Designing an antibody Fv against ParE

The target is the Burkholderiaceae plasmid stabilization system protein ParE: MGQAKLKLLILEEAQEDTKDLCRYILRSFSAETWKQTSAELAVTFGNIRQFPQSGYVPAELSDFGCLNFREALSGRNRAIYGVCDDAIYIHFVTDTRRDLRTLLQKRLLRSRW

The starting Fv, with heavy (HC) and light (LC) chains each numbered sequentially: VH: QVQLVQSGAEVQKPGASVKVSCKASGYTNTSYYMNWVRQATGQGLEWMGWMLFDDGETGYAQKFQGRVTLTRNTSISTAYMELTSLRSEDTAVYYCATDDGESNSPYDPFDYWGQGTLVTVSS VL: DIQLTQSPSSLSASVGDSVTITCRASQGIRNYLAWYQQRPGKVPEVLIYAASNLHSGVPSRFSGSGSGTDFTLTISSLQPEDVATYYCQKTLSGPYTFGQGTRLEIK

In silico complex, binder last:
């Protein structure tokens, strides 16, 4: 049984995305909503590990030839990931309605700190 | 019930700017995305950009990048769309439109639309 | 960017007819497609979301189908009030591209 038991790594900036999402949901909604959202994310990460090629290429990135990124949905959120060097890397965790190009711009600015 | 009420019709000259307002009521929080869509007379709908009302984050259609700016004033629940360097082809009805801010569904369409604001660009 | 191409651009039909409007996406969008109706002089209104789900208050003579790249809006038993322009739209994330529209008229 050829299996790609790939390690899933949540990159530091995606960990910060998750913390930002938590703060946003607690401020704007409730602790119960965050509990549901975090559980959905855990299921999504599990599905990515099992089927790493099942995600779709984000529309925002298709015109730039960023075809190694894929998205997996988790309720109103999505995880943006890539497979590289026999590991799965989670790059973004964000609301689906946000434009990834805009988020990438802001991440580059933030990472220069 | 969510309602979107837009500012009145505008007449502008080429090269000028216009700023259209959209006042939202009926939301219980600020977690909704305000979109702007325009429609020239007898033409189709053209999406311009989104803004998350909570933090003011924006994303723009490539066609309008650099000419459109979306902002808001949270104290009066009002979103703004500013379009600069106007040309005659910018003559259109401009709509604000938004999703259901309480939905956790990725299928969420634009449920609520403003009445539209006619912007006429004429020399 | 994903392009949505509607077909036909316009059509004319009689009351009671069944009409079909198609929308083709330039790449797969699963079922993240909405249909809107814009009656003359009115703002757009949602008909269908998630490709096939009828929005609240929409008559059952409207139905949507499809997934991936090919989508269809069907109006069975056409009524006089169905005179409008119909638009498909990609949802989920920006850009929220609209199709170019299909104008429906009654003979």
């Amino acid at each position: 049984m050829g299996q790609a038991k790939l390690k899933l790594l949540i990159l530091e900036e995606a960990q910060e995305d998750t913390k930002d999402l938590c703060r946003y949901i607690l401020r704007s909604f409730s602790a119960e909503t965050w509990k549901q959202t975090s559980a959905e994310l855990a299921v999504t990460f599990g599905n990515i590990r099992q089927f790493p090629q099942s995600g779709y290429v984000p529309a925002e990135l298709s015109d730039f030839g960023c075809l190694n990124f894929r998205e997996a949905l988790s309720g109103r959120n999505r995880a943006i990931y890539g497979v590289c060097d026999d590991a799965i890397y989670i790059h973004f965790v964000t609301d689906t309605r946000r434009d990834l190009r805009t988020l990438l711009q802001k991440r580059l600015l933030r990472s220069r700190w | 019930q969510v309602q979107l009420v837009q500012s009145g019709a505008e007449v502008q000259k080429p090269g000028a700017s216009v700023k259209v307002s959209c006042k939202a009521s009926g939301y219980t929080n600020t977690s909704y995305y305000m979109n702007w869509v325009r429609q020239a007379t007898g033409q189709g709908l053209e999406w311009m950009g989104w803004m998350l009302f909570d933090d003011g984050e924006t994303g723009y259609a490539q066609k309008f990048q650099g000419r459109v700016t979306l902002t808001r004033n949270t104290s009066i629940s009002t979103a703004y769309m500013e379009l600069t360097s106007l040309r005659s082809e910018d003559t259109a009805v401009y709509y604000c439109a938004t999703d259901d801010g309480e939905s956790n569904s990725p299928y969420d369409p634009f449920d609520y639309w403003g009445q539209g604001t006619l912007v006429t660009v004429s020399s | 960017d994903i392009q949505l191409t509607q077909s036909p651009s316009s059509l004319s039909a009689s009351v009671g007819d069944s009409v079909t409007i198609t929308c083709r996406a330039s790449q797969g969008i699963r079922n993240y497609l909405a249909w809107y109706q814009q009656r003359p002089g009115k703002v757009p209104e949602v008909l269908i979301y998630a490709a096939s789900n009828l929005h609240s208050g929409v008559p059952s003579r409207f139905s949507g189908s499809g997934s991936g790249t090919d989508f269809t809006l069907t109006i069975s038993s056409l009524q006089p009030e169905d005179v409008a322009t119909y638009y498909c739209q990609k949802t989920l994330s920006g850009p929220y591209t609209f199709g170019q529209g299909t104008r429906l008229e009654i003979k």

All structures and binding outcomes here are computed predictions, with no affinity measurements behind them.

The first mutant is HC Tyr33Glu, in CDR-H1. In the starting design, our initial reference, this tyrosine hydrogen-bonds to target Asp95 and lies against Asp95 and Arg97. The change is computed to be unfavorable. No reliable binding mode emerges, perhaps because glutamate removes the ring and brings negative charge near Asp95.

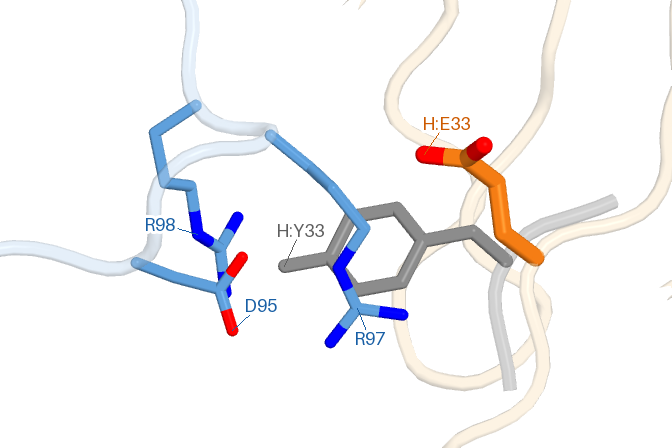
HC Tyr33Glu near target Asp95, Arg97 and Arg98, with the old side chain gray, the new one orange and target residues blue. Dashes in these pictures mark polar contacts in a single prediction; the text counts only contacts that most of the models share.

HC Tyr33His puts a smaller ring in the same place beside target Asp95 and Arg97. The predicted effect is negative, and the placement of the Fv is again uncertain. Together these mutants suggest that tyrosine's size and reach matter, so it stays.

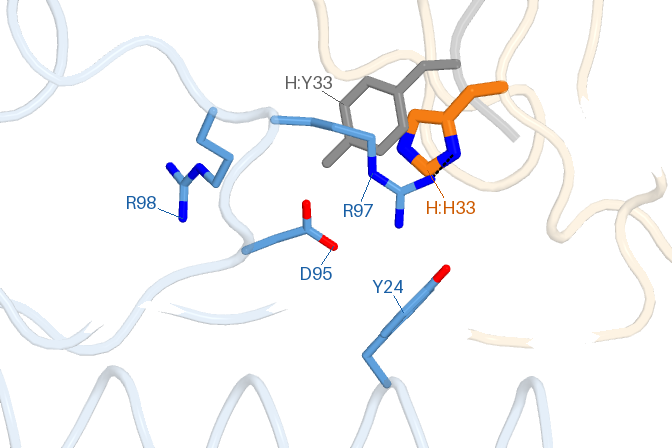
HC Tyr33His with target Tyr24, Asp95, Arg97 and Arg98.

HC Ser31Gly removes a CDR-H1 side chain from a residue that hydrogen-bonds to target Tyr24 and Ser28 and touches Phe29. This mutant is a better predicted binder and becomes the reference. Glycine bonds to Tyr24 through its backbone, HC Asn29 now meets Phe29, and a like-charge contact between LC Asp1 and target Asp63 disappears. The loop may settle more comfortably against the target helix, even with fewer hydrogen bonds from this residue.

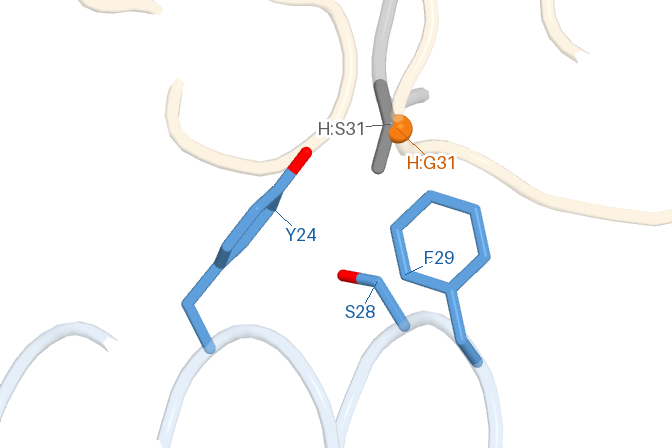
HC Ser31Gly with target Tyr24, Ser28 and Phe29.

In CDR-L3, LC Ser93Ile replaces a serine that hydrogen-bonds to target Glu60. Predicted binding is essentially unchanged, and serine is kept. Isoleucine rests on target Thr96 and the Fv shifts, gaining HC contacts with Arg97 and Arg98 while losing others with Tyr24, Phe29 and Asp95. These probably offset each other.

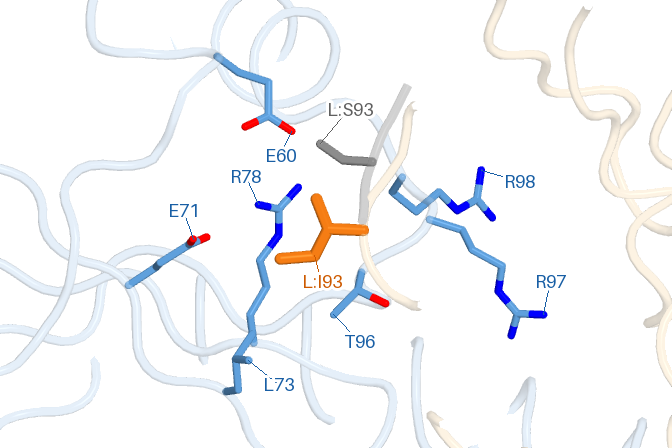
LC Ser93Ile with target Glu60, Thr96 and surrounding residues.

The next mutant combines HC Asn29Asp and HC Asp54Gly. The asparagine touches target Phe29, while the CDR-H2 aspartate forms a salt bridge with Arg27, hydrogen-bonds to Ser28 and contacts Tyr24. The pair is predicted to destabilize the complex severely, leaving no dependable binding geometry. Losing the salt bridge and placing a charge beside Phe29 are both plausible costs, but we cannot separate them.

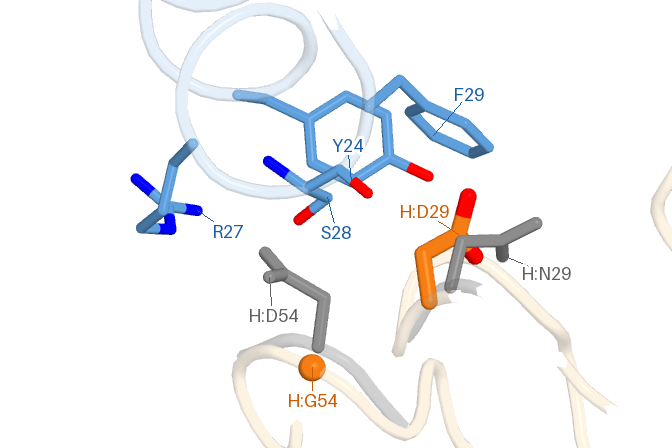
HC Asn29Asp and Asp54Gly, overlaid on the reference pose, with target Tyr24, Arg27, Ser28 and Phe29.

LC Tyr32Phe takes the hydroxyl off a CDR-L1 ring that sits against target Leu73. The predicted effect is positive, and this mutant is the new reference. Phenylalanine keeps the same contact, so the contacts alone do not explain the gain. Possibly a nonpolar ring suits leucine better, since burying a hydroxyl without a partner is costly.

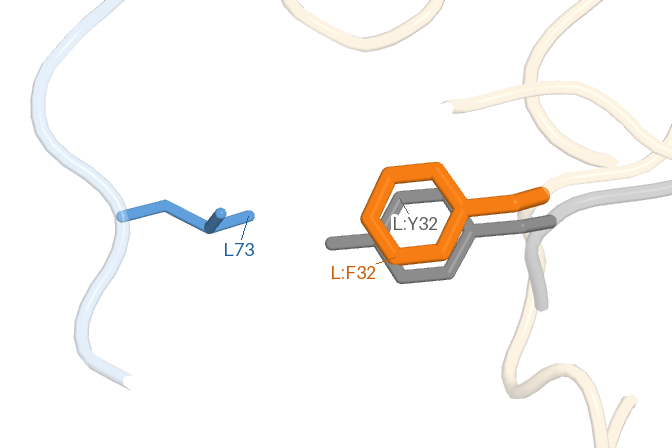
LC Tyr32Phe with target Leu73.

LC Gly94Ser adds a small side chain where CDR-L3 only grazes target Arg97 and Asp99. The change is computed to be neutral and is not retained. Serine merely brushes Glu60 and Arg97, so it seems to fit without contributing much.

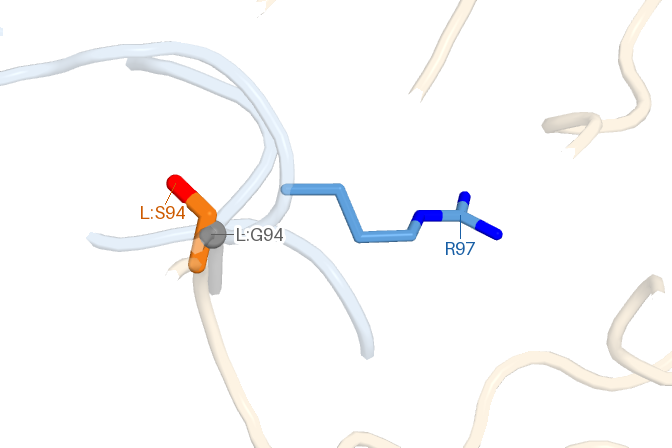
LC Gly94Ser with target Arg97.

HC Gly31Tyr and HC Gly101Asp are made together. The first glycine has its backbone bond to target Tyr24, and the second, in CDR-H3, hardly reaches Phe29. The mutant is neither a better nor a poorer predicted binder, so the reference stands. Tyrosine lies against Tyr24 and Phe29, and aspartate pairs with Arg97. However, HC Trp50 loses Arg98, HC Asp54 loses Tyr24, and contacts with Ser28 rearrange, which may cancel the gains.

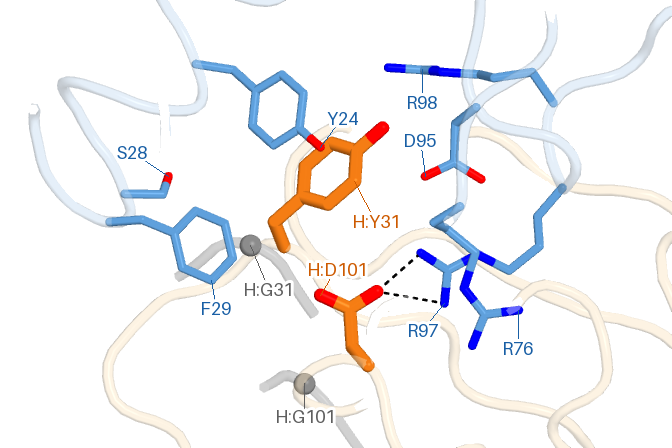
HC Gly31Tyr and Gly101Asp with target Tyr24, Phe29, Arg97 and nearby residues.

LC Gly94Arg returns to the glycine at the fringe of target Arg97 and Asp99. It is computed to be strongly unfavorable, and no trustworthy complex is obtained. Since serine is tolerated, the likely trouble is arginine's bulk or its positive charge near Arg97.

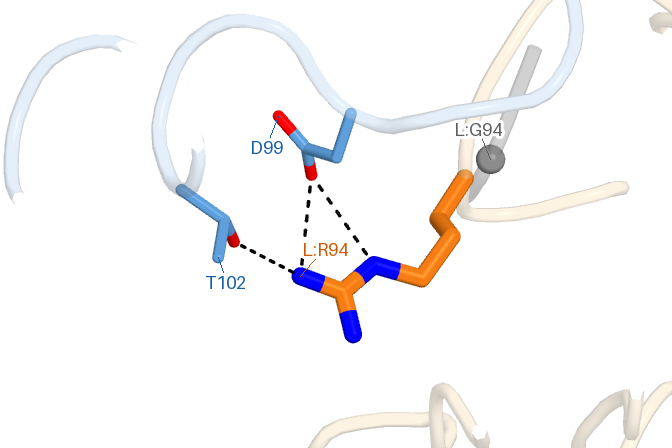
LC Gly94Arg with target Asp99 and Thr102.

HC Gly31Asp and HC Leu52Val alter two neighbors of target Tyr24, the backbone-bonded glycine and a CDR-H2 leucine that leans on it. The predicted effect is negligible, and neither is kept. Aspartate touches and hydrogen-bonds to Tyr24, while valine contacts Arg98 instead. HC Tyr33 gains a bond to Arg98 as HC Asp54 loses one to Ser28, apparently an even trade.

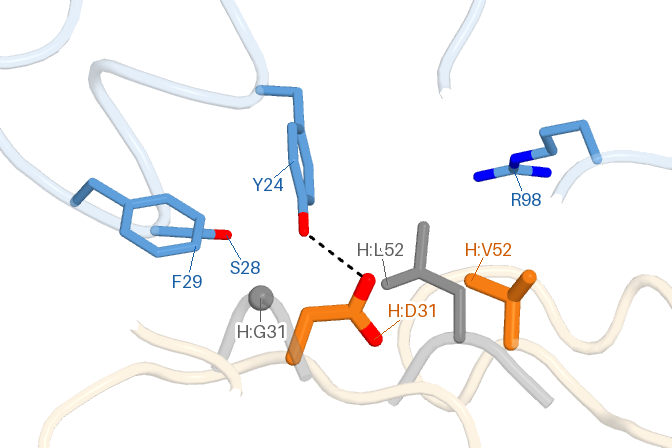
HC Gly31Asp and Leu52Val with target Tyr24, Ser28, Phe29 and Arg98.

LC Leu92Val shortens a CDR-L3 residue that rests on target Thr96 and hydrogen-bonds to it through the backbone. The result is a far poorer predicted binder, whose position on the target cannot be assigned with confidence. Valine branches close to the main chain, so it may both leave a gap and disturb that bond.

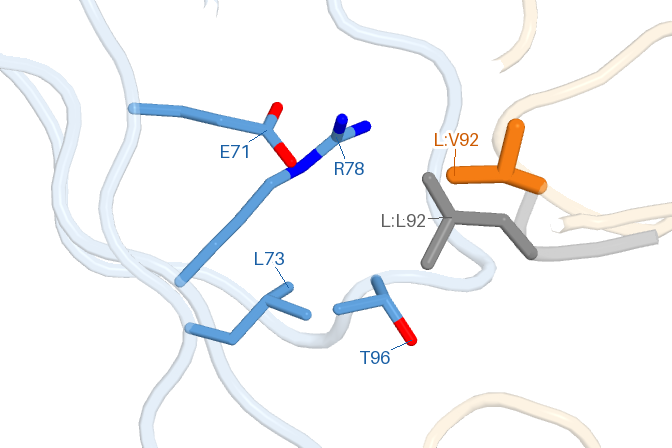
LC Leu92Val with target Glu71, Leu73, Arg78 and Thr96.

HC Asp99Glu comes with LC Gly28Ile. The CDR-H3 aspartate forms salt bridges with target Arg76 and Arg97, whereas the CDR-L1 glycine scarcely meets Tyr56. Together they are predicted to destabilize the complex. Glutamate keeps both bridges, isoleucine skims target Ala59, and HC Glu57 gains contact with Arg98, but HC Asn104 loses a backbone bond to Arg76. The longer acid might displace its loop, though either change could be responsible.

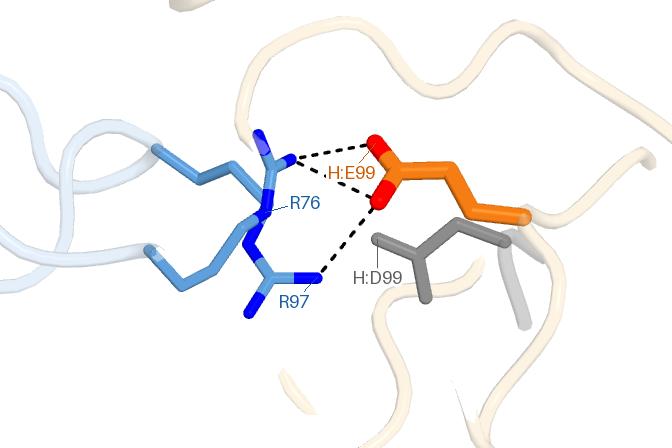
HC Asp99Glu with target Arg76 and Arg97.

HC Asp55Asn and HC Gly101Asn change a CDR-H2 aspartate that pairs with target Arg98 and the glycine just within reach of Phe29. The combination is predicted to stabilize the complex and becomes the reference. HC Asn55 has no lasting target contact, while HC Asn101 lies against Phe29 and hydrogen-bonds to Arg97. HC Asn29 gains contact with Ser28 as HC Thr30 loses its bond there. The HC Asn104 backbone bond to Arg76 goes here too, so that loss need not be decisive. Linking Phe29 and Arg97 may help, but neither change is tested alone.

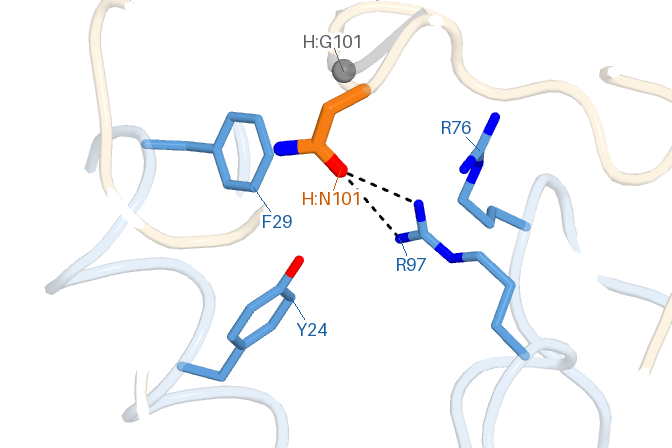
HC Gly101Asn with target Tyr24, Phe29, Arg76 and Arg97.

HC Thr30Asn replaces a CDR-H1 residue that now makes only slight contact with target Ser28. The computed effect is neutral, and threonine stays. Asparagine finds no stable partner, suggesting that this position contributes little in the present reference.

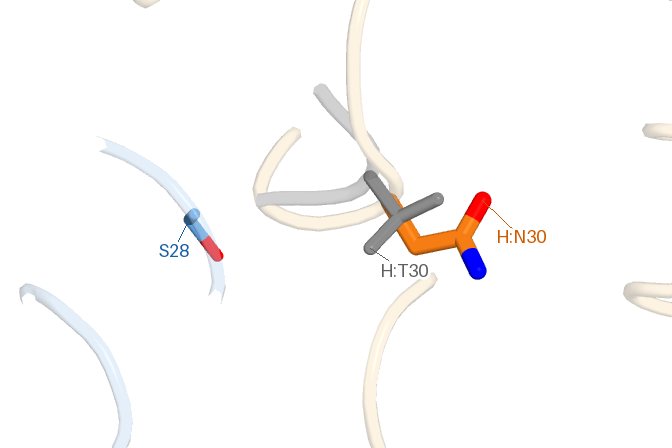
HC Thr30Asn with target Ser28.

The best design therefore carries HC Ser31Gly, Asp55Asn and Gly101Asn, plus LC Tyr32Phe. It is a far better predicted binder than the start, with a confidently modelled interface.

Its sequence is: VH: QVQLVQSGAEVQKPGASVKVSCKASGYTNTGYYMNWVRQATGQGLEWMGWMLFDNGETGYAQKFQGRVTLTRNTSISTAYMELTSLRSEDTAVYYCATDDNESNSPYDPFDYWGQGTLVTVSS VL: DIQLTQSPSSLSASVGDSVTITCRASQGIRNFLAWYQQRPGKVPEVLIYAASNLHSGVPSRFSGSGSGTDFTLTISSLQPEDVATYYCQKTLSGPYTFGQGTRLEIK

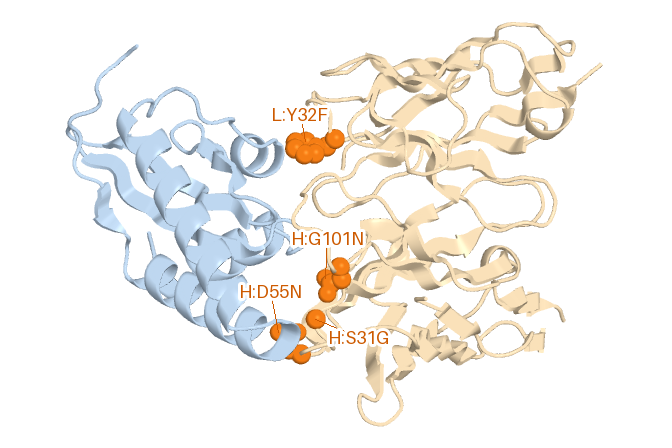
The final complex, with the target pale blue, the binder pale orange and side chains that differ from the start as orange spheres.

Against ParE, the predictions favor acidic side chains facing the target's arginines: HC Asp54 at Arg27, HC Glu57 at Arg98, and HC Asp99 and Asp108 at Arg76, with HC Asp99 also reaching Arg97. CDR-H3 adds backbone bonds to Arg76, and LC Arg30 pairs with target Glu71. Extra negative charge is not automatically better, since the best design gives up HC Asp55.

Packing appears to matter as well. The models favor tyrosine at HC 33 against Asp95 and Arg97, leucine at LC 92 against Thr96, and phenylalanine at LC 32 against Leu73. Near target Tyr24 and Phe29, they prefer glycine to serine at HC 31 and support asparagine at HC 101, at least alongside HC Asn55. They argue against glutamate or histidine at HC 33, valine at LC 92 and arginine at LC 94, and against pairing HC Asn29Asp with HC Asp54Gly or HC Asp99Glu with LC Gly28Ile.